# Recognition of archaeal Rpo11 by a nanobody

The target was Rpo11, a subunit of the archaeal DNA-directed RNA polymerase, with the sequence: MEIETKKNEKDYLEIEIKGEDVGFAQALKELLFEDKDVEFAACRMDHPQAANPVLIIRTKKGSPMFALKNALKKLRKEAADFKDELKAAKKPKK

The starting binder was a nanobody (VHH) of 114 residues: QVQLVESGGGLVQAGGSLRLSCAASGSTDNILFTGWYRQAPGKQRELVAAILDSGTLKYADSVKGRFTLSRDNAKNTVYLQMNSLKPEDTAVYYCNVLAYGEYWGQGTQVTVSS

Folding the sequences together gives this model.
Amino acid sequence: MEIETKKNEKDYLEIEIKGEDVGFAQALKELLFEDKDVEFAACRMDHPQAANPVLIIRTKKGSPMFALKNALKKLRKEAADFKDELKAAKKPKK
Amino acid sequence: QVQLVESGGGLVQAGGSLRLSCAASGSTDNILFTGWYRQAPGKQRELVAAILDSGTLKYADSVKGRFTLSRDNAKNTVYLQMNSLKPEDTAVYYCNVLAYGEYWGQGTQVTVSS
């Protein structure tokens, strides 16, 4: 994964995410949107089939980079929890 | 390249209801975020309710349980149903769309009298 900063302002961040699929960026967008300090988050493709996703974050309070780091922590935790659910689903239930 | 037309504002007594509409036209294929913001005189603009392209909804705490955001994709229109209105809901309400650019409606006045 490689990140290129497109815009970096006090309350506004645009980053291009390279080496990950659009699903990764979409998951981050959803987690960012849950953050009370985030005004909005979006995931944009500048070209429908040839571009890396661009993640857009505007914060109401605090830095967008801090919000992004928190969303990444949540995404890692959700992936770990999903693995645990798969283990539980292997067991027959009656 | 997105045009937004807002409607539905007006004067209403406290406890009343209004329904705001935001109709989008033009290049609407890549709408990523649609939201309603409001701004009272001398106050900062605040997000009231929003919907992502995924369908995920978000409401400001001050309007939860009273306001409902819905989307009609066939009409490219987003509605804000505002119930149990209070004088503090008085503001100009703006529709906001994020696509390749950020687009704003002209604003519609909502006035709630006590």
């Amino acid at each position: 994964m490689e990140i290129e900063t497109k815009k970096n302002e006090k309350d506004y961040l645009e980053i291009e995410i390279k080496g990950e699929d659009v699903g990764f960026a979409q998951a981050l967008k959803e987690l960012l949107f849950e953050d009370k300090d985030v005004e909005f988050a979006a995931c944009r493709m500048d070209h429908p089939q040839a571009a890396n996703p661009v993640l857009i974050i505007r914060t109401k309070k605090g830095s967008p980079m801090f919000a992004l780091k928190n969303a990444l922590k949540k995404l890692r935790k959700e992936a770990a929890d999903f693995k645990d659910e798969l283990k539980a689903a292997k067991k027959p239930k009656k | 390249q997105v045009q937004l037309v807002e409607s539905g504002g007006g004067l209403v007594q406290a406890g009343g209801s209004l329904r705001l509409s935001c109709a989008a036209s033009g290049s609407t294929d890549n709408i990523l975020f649609t939201g309603w913001y409001r701004q009272a005189p001398g106050k900062q603009r605040e997000l009231v309710a929003a919907i992502l392209d995924s369908g995920t909804l978000k409401y400001a705490d001050s309007v939860k349980g009273r306001f409902t955001l819905s989307r009609d994709n066939a009409k490219n229109t987003v509605y804000l149903q505002m119930n149990s209105l209070k004088p503090e809901d008085t503001a100009v309400y703006y529709c906001n769309v994020l696509a390749y650019g950020e687009y704003w409606g002209q604003g519609t006045q909502v006035t709630v009298s006590s």

The site comprised target residues Q26, K29, E30 and F33 in helical structure, D35 and V38 in loops, and E39, F40, A42, C43, R44 and R58 in strands. It thus mixed charges of both signs with aromatic and small nonpolar side chains. Numbering runs sequentially along each chain and follows no antibody scheme.

All structures and binding outcomes described here were estimated by computation, and none was measured. Each mutant carried one substitution and was compared with the incumbent, the best design up to that point.

## L52Y

Replacing L52 in the binder's CDR2 with tyrosine was predicted to be damaging. Neither the starting design nor the mutant could be placed reliably on the target, so no contact could account for the effect of the larger, aromatic side chain. The starting design remained the incumbent.

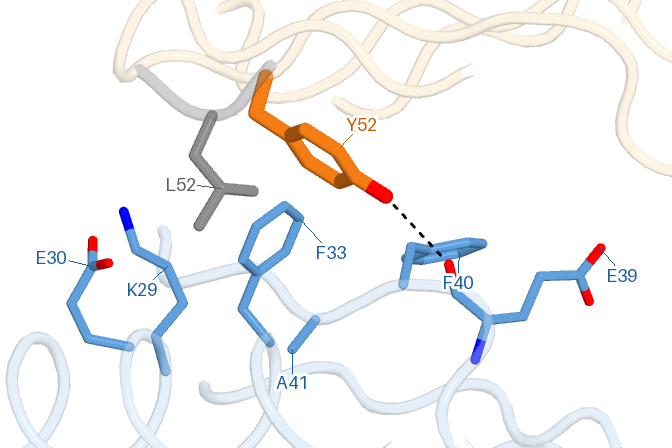
L52Y is shown near target K29, E30 and F33, with the old side chain in gray, the new one in orange and target residues in blue. Here and below, any dashes link polar atoms that lie close in one sampled model; only those that persist from model to model count as bonds in the text.

## L57S

The L57S mutant, also altered in CDR2, was predicted to bind more tightly. Its parent had lacked a credible binding mode, whereas the mutant could be placed on the target, with S57 just grazing target F33. So faint a contact hardly explained the gain. The small polar side chain may instead have helped indirectly, by letting the loop settle against the helix. L57S was carried forward.

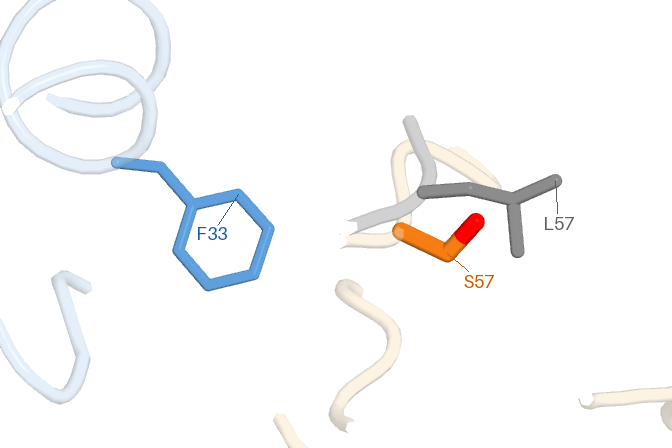
L57S is shown beside target F33.

## L52Y, revisited

Introduced into the new incumbent, L52Y was again predicted to be damaging. This time the parent offered a reference: binder L52 lay against target K29 and F33. With tyrosine in its place, the model no longer settled on a reliable orientation. A plausible inference was that the space beside the helix accommodated a leucine but not a long, rigid ring. Leucine was retained.

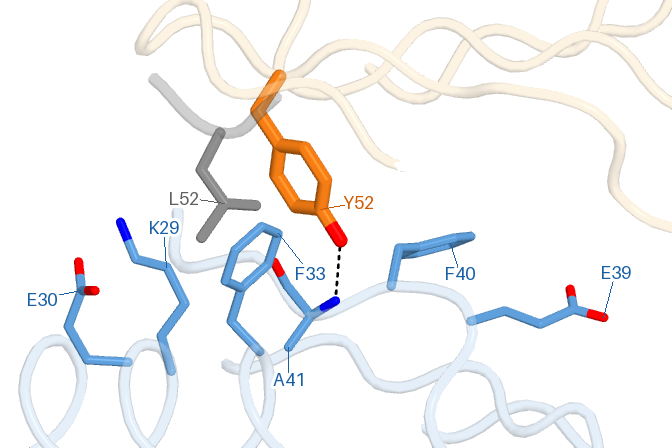
L52Y is shown with target K29, E30, F33 and the stretch from E39 to A41.

## Y100E

In CDR3, Y100E was predicted to be advantageous. Binder Y100 had rested against target R44 and D46 and formed a hydrogen bond to the backbone of D46, while E100 made no persistent contact with the target. The design therefore improved while giving up interactions, and the contacts did not explain why. In particular, no salt bridge to target R44 appeared. The mutant became the incumbent.

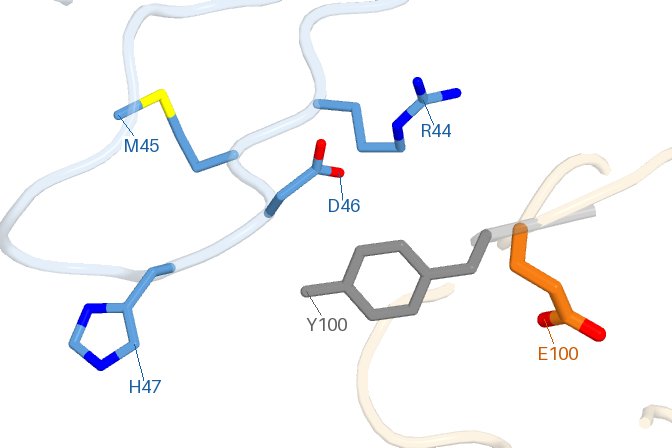
Y100E is shown near target R44, M45, D46 and H47.

## L52N

Asparagine at binder position 52 gave a mutant predicted to bind more tightly. Leucine had offered only nonpolar contact with target K29 and F33. N52 kept the packing against F33 and added a hydrogen bond to target E30, while nearby binder S54 gained a hydrogen bond to target K29.

Asparagine is close to leucine in shape but ends in a neutral amide that can donate a hydrogen bond to a carboxylate. That combination probably suited a surface where an aromatic ring lay beside charged groups. L52N was kept, joining L57S and Y100E.

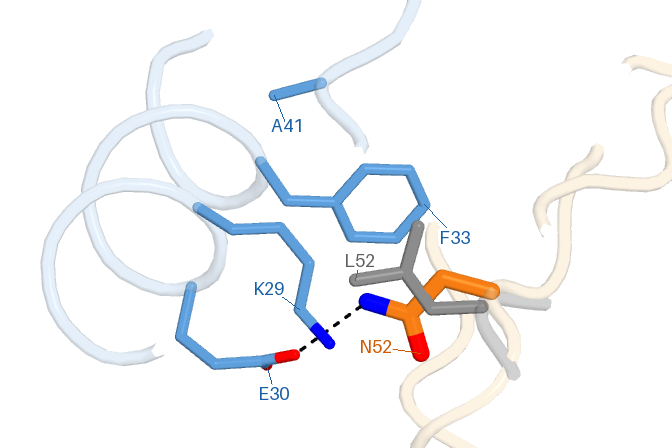
L52N is shown with target K29, E30, F33 and A41.

## E102W

The CDR3 substitution E102W was predicted to be tolerated, with no clear change in binding. Binder E102 had formed a salt bridge with target R58. Tryptophan gave this up, hydrogen-bonded to target Y12 and lay against target F40, while binder L98 lost its own contact with F40. The gains and losses appeared to cancel, as though the indole had merely taken over from a neighbor on the same ring. The incumbent was unchanged.

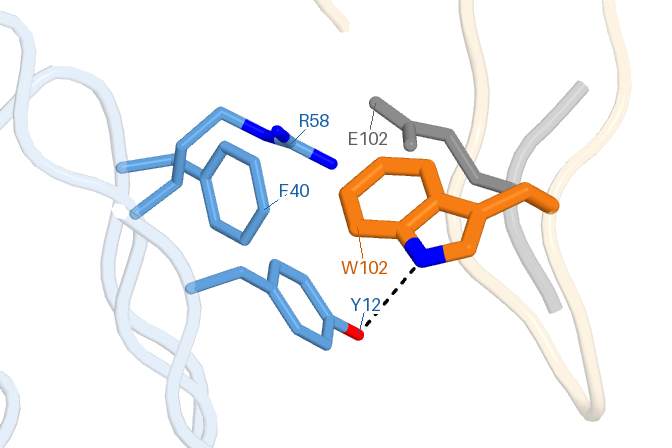
E102W is shown with target Y12, F40 and R58.

## D53S

With D53S in CDR2, the nanobody was predicted to bind more weakly. Binder D53 had formed a salt bridge with target K29, and serine only brushed that lysine. A short, uncharged hydroxyl side chain could not supply a countercharge, and the lost ion pair was the likely cause of the decline. Aspartate stayed.

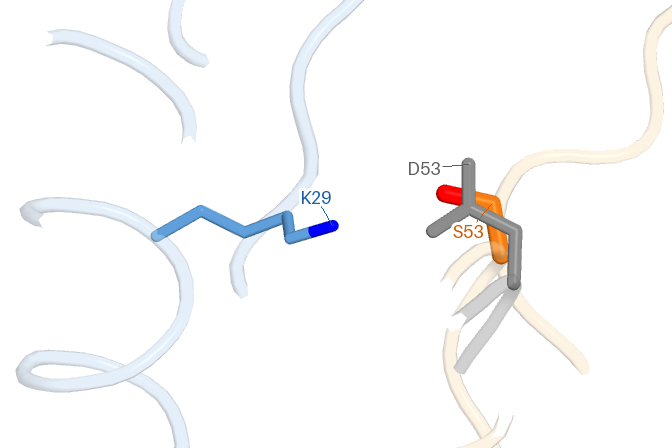
D53S is shown beside target K29.

## L32Q

Changing L32 in CDR1 to glutamine was predicted to be severely damaging. The binder's leucine had packed against target A42 and R44, on the strand side of the site. Glutamine retained only the contact with A42, and elsewhere binder D53 came close to the like-charged target E30.

The methyl group of alanine and the aliphatic stem of arginine can form a small nonpolar patch, which presumably suited leucine better than a polar amide. The new approach between acids suggested that the disturbance had also reached CDR2. The substitution was discarded.

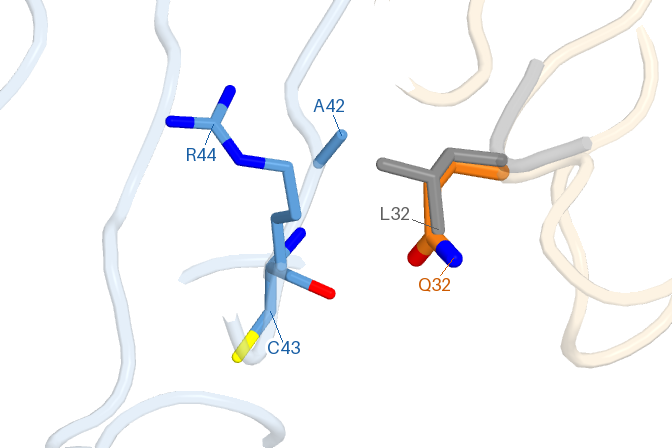
L32Q is shown with target A42, C43 and R44.

## E100Y

The reversion E100Y was predicted to be essentially neutral. Binder E100 had no lasting partner, and the restored tyrosine packed against target R44 without recovering its earlier contacts with D46. The advantage previously seen for glutamate was thus not evident in a design containing N52, suggesting that it was either dependent on context or not robust. With nothing gained by reverting, E100 was kept.

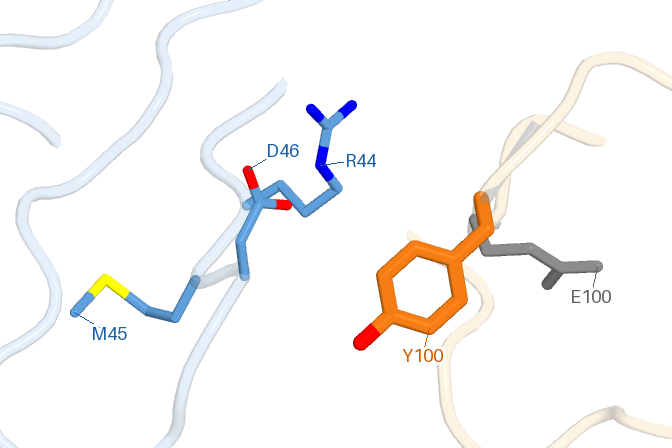
E100Y is shown near target R44, M45 and D46.

## L32F

The L32F mutant was predicted to bind far more weakly. Where binder L32 had sat against target A42 and R44, phenylalanine left the complex without a dependable binding mode. Since both side chains are hydrophobic, nonpolar character alone seemed insufficient here. The broad, flat ring may have been too bulky for the patch, although no reliable structure was available to show this. L32 remained.

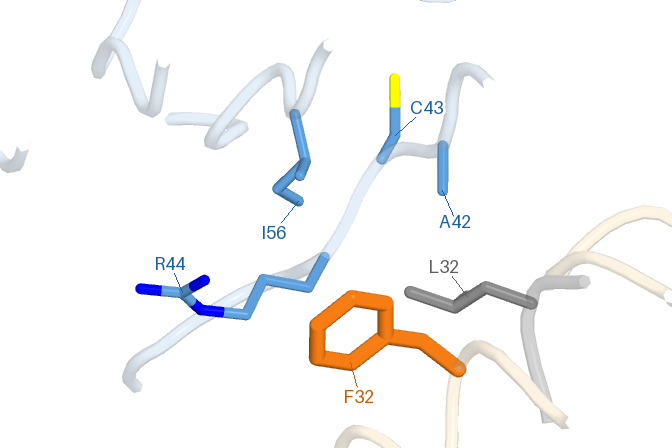
L32F is shown with target A42, C43, R44 and I56.

## E102R

Reversing the charge at binder position 102 with E102R was predicted to be advantageous. The glutamate's salt bridge to target R58 was replaced by one from arginine to target E39, and R102 also packed against target F40. Elsewhere, binder K58 lost a hydrogen bond to the backbone of target D35 and gained one to the backbone of target E39.

R102 lay near the like-charged target R58, but the benefits evidently outweighed any repulsion. Glutamate had supplied an ion pair, and tryptophan had supplied packing on F40. Arginine, with its long stem and charged tip, provided both, which may explain its advantage. E102R was carried forward.

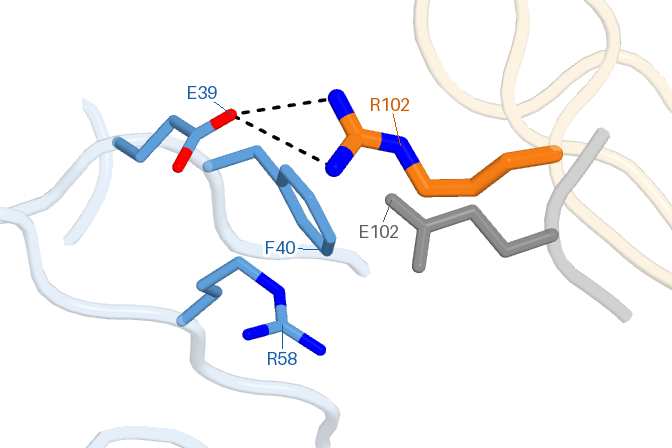
E102R is shown with target E39, F40 and R58.

## E100D

Shortening the acidic side chain at binder position 100 by E100D was predicted to be tolerated, leaving binding about the same. Neither glutamate nor aspartate engaged the target consistently. Together with the neutral reversion to tyrosine, this suggested that the position contributed little to the interface as it then stood. The incumbent kept E100.

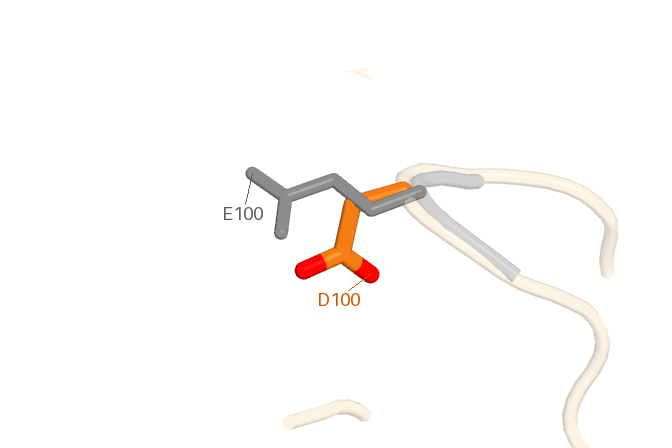
E100D is shown with no target residue near enough to be drawn.

## D53S, revisited

In the design containing R102, D53S was predicted to be strongly damaging. As before, the salt bridge from binder D53 to target K29 gave way to a glancing contact from serine. The penalty was larger this time, a difference the contacts did not explain. Its recurrence in both backgrounds nevertheless supported the inference that this ion pair helped to anchor CDR2. D53 was retained.

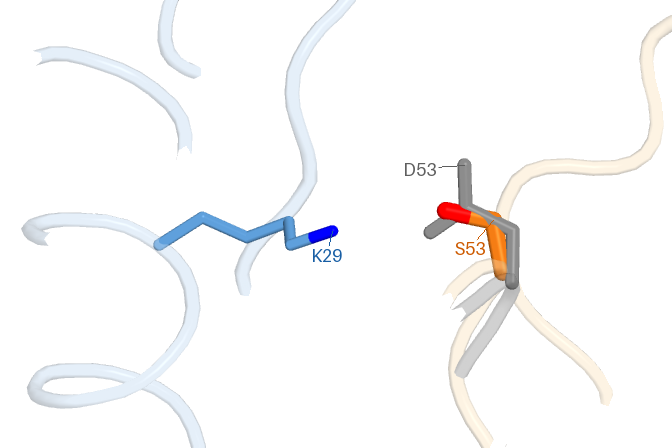
D53S is shown next to target K29.

## N52D

The N52D mutant was predicted to bind much more weakly. Binder N52 had hydrogen-bonded to target E30 and packed against target F33. Aspartate preserved the packing and even formed a salt bridge with target K29, but it placed a negative charge beside E30 in place of the hydrogen bond.

Because the two side chains are almost identical in shape, the comparison pointed to charge and hydrogen bonding. The new ion pair apparently could not compensate for replacing a donor with a repelling group, perhaps because binder D53 already served as a partner for K29. Asparagine stayed.

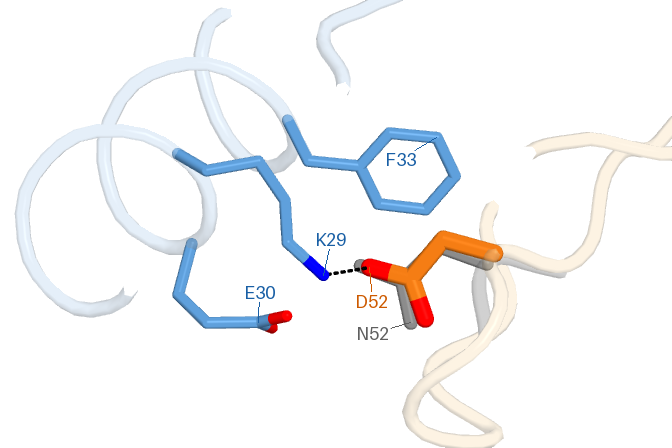
N52D is shown with target K29, E30 and F33.

## L32I

Exchanging binder L32 for its isomer, in L32I, was predicted to be damaging. Isoleucine still packed against target A42 and R44. Elsewhere, binder D61 gained a salt bridge with target K36 and binder L98 gained contact with target I56, so the contacts alone did not account for the decline.

Isoleucine branches closer to the backbone than leucine, which may have altered the fit or the shape of CDR1. The penalty was smaller than with glutamine or phenylalanine, consistent with a preference for a medium-sized aliphatic group, and for leucine in particular. The incumbent was unchanged.

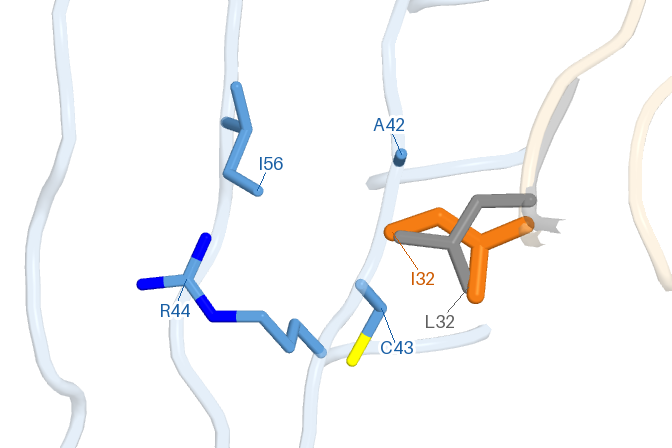
L32I is shown with target A42, C43, R44 and I56.

## S54D

In CDR2, S54D was predicted to be highly damaging. The hydroxyl of binder S54 had hydrogen-bonded to both target K29 and target E30. Aspartate formed a salt bridge with K29 but lay close to the negative charge of E30, and binder N52 and T56 both lost their hydrogen bonds to that glutamate. N52 bonded instead to the backbone of target A41, and binder D61 paired with target K36.

A hydroxyl can accept a hydrogen bond from lysine while donating one to glutamate, whereas a carboxylate can only accept. As with N52D, an added acid seemed to satisfy K29 at the expense of E30, here disrupting the surrounding network too. The substitution was not kept.

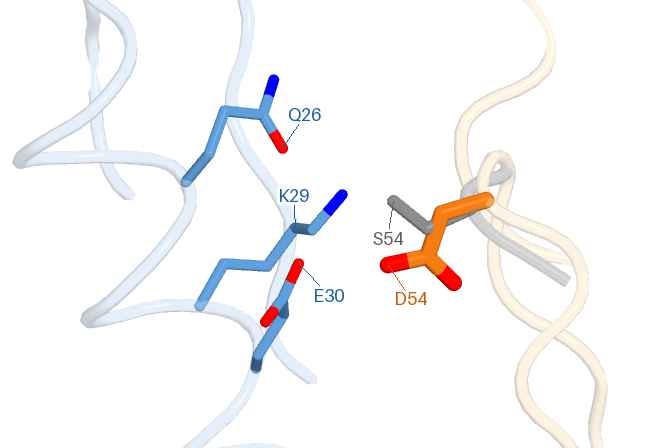
S54D is shown with target Q26, K29 and E30.

## The resulting design

The best design combined L52N/L57S/Y100E/E102R and had the sequence: QVQLVESGGGLVQAGGSLRLSCAASGSTDNILFTGWYRQAPGKQRELVAAINDSGTSKYADSVKGRFTLSRDNAKNTVYLQMNSLKPEDTAVYYCNVLAEGRYWGQGTQVTVSS

It was predicted to bind far more tightly than the starting nanobody, although confidence in the modelled interface was only moderate.

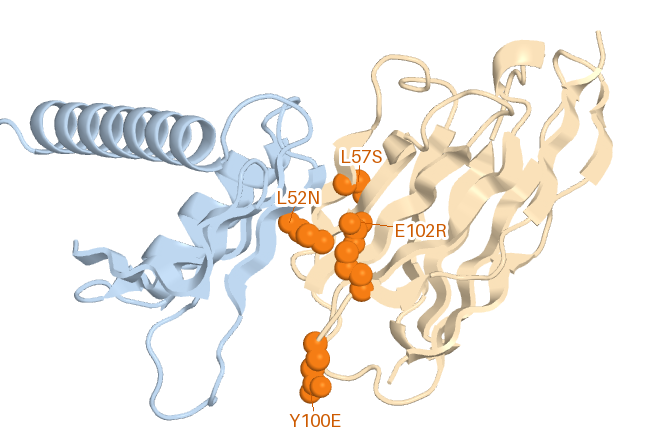
The whole final complex is shown with the target in pale blue, the binder in pale orange and the side chains that differ from the start as orange spheres.

## What Rpo11 asks of a binder

At the target helix, the predictions favored a single acid among neutral hydrogen-bond donors in CDR2. Binder D53 paired with target K29, while binder N52, S54 and T56 hydrogen-bonded to target E30. Removing the acid at 53, adding one at 52 or 54, or placing tyrosine at 52 was disfavored. Serine was preferred to leucine at binder position 57, probably for indirect reasons.

Along the target strand, the predictions favored leucine at binder position 32, against target A42 and R44, over polar, aromatic or differently branched alternatives. At binder position 102 they favored arginine, which reached both target E39 and F40. Binder position 100 appeared permissive in the later designs.

Other modelled contacts were not tested by substitution. Binder F33 lay against target F33 and F40, binder L98 against target F40, and framework residues Y37 and L47 against target E39, while binder K58 hydrogen-bonded to the target backbone. Overall, the predictions favored closely fitting side chains and charges suited to their whole neighborhood, and they argued against gaining a salt bridge to target K29 by setting an acid beside target E30.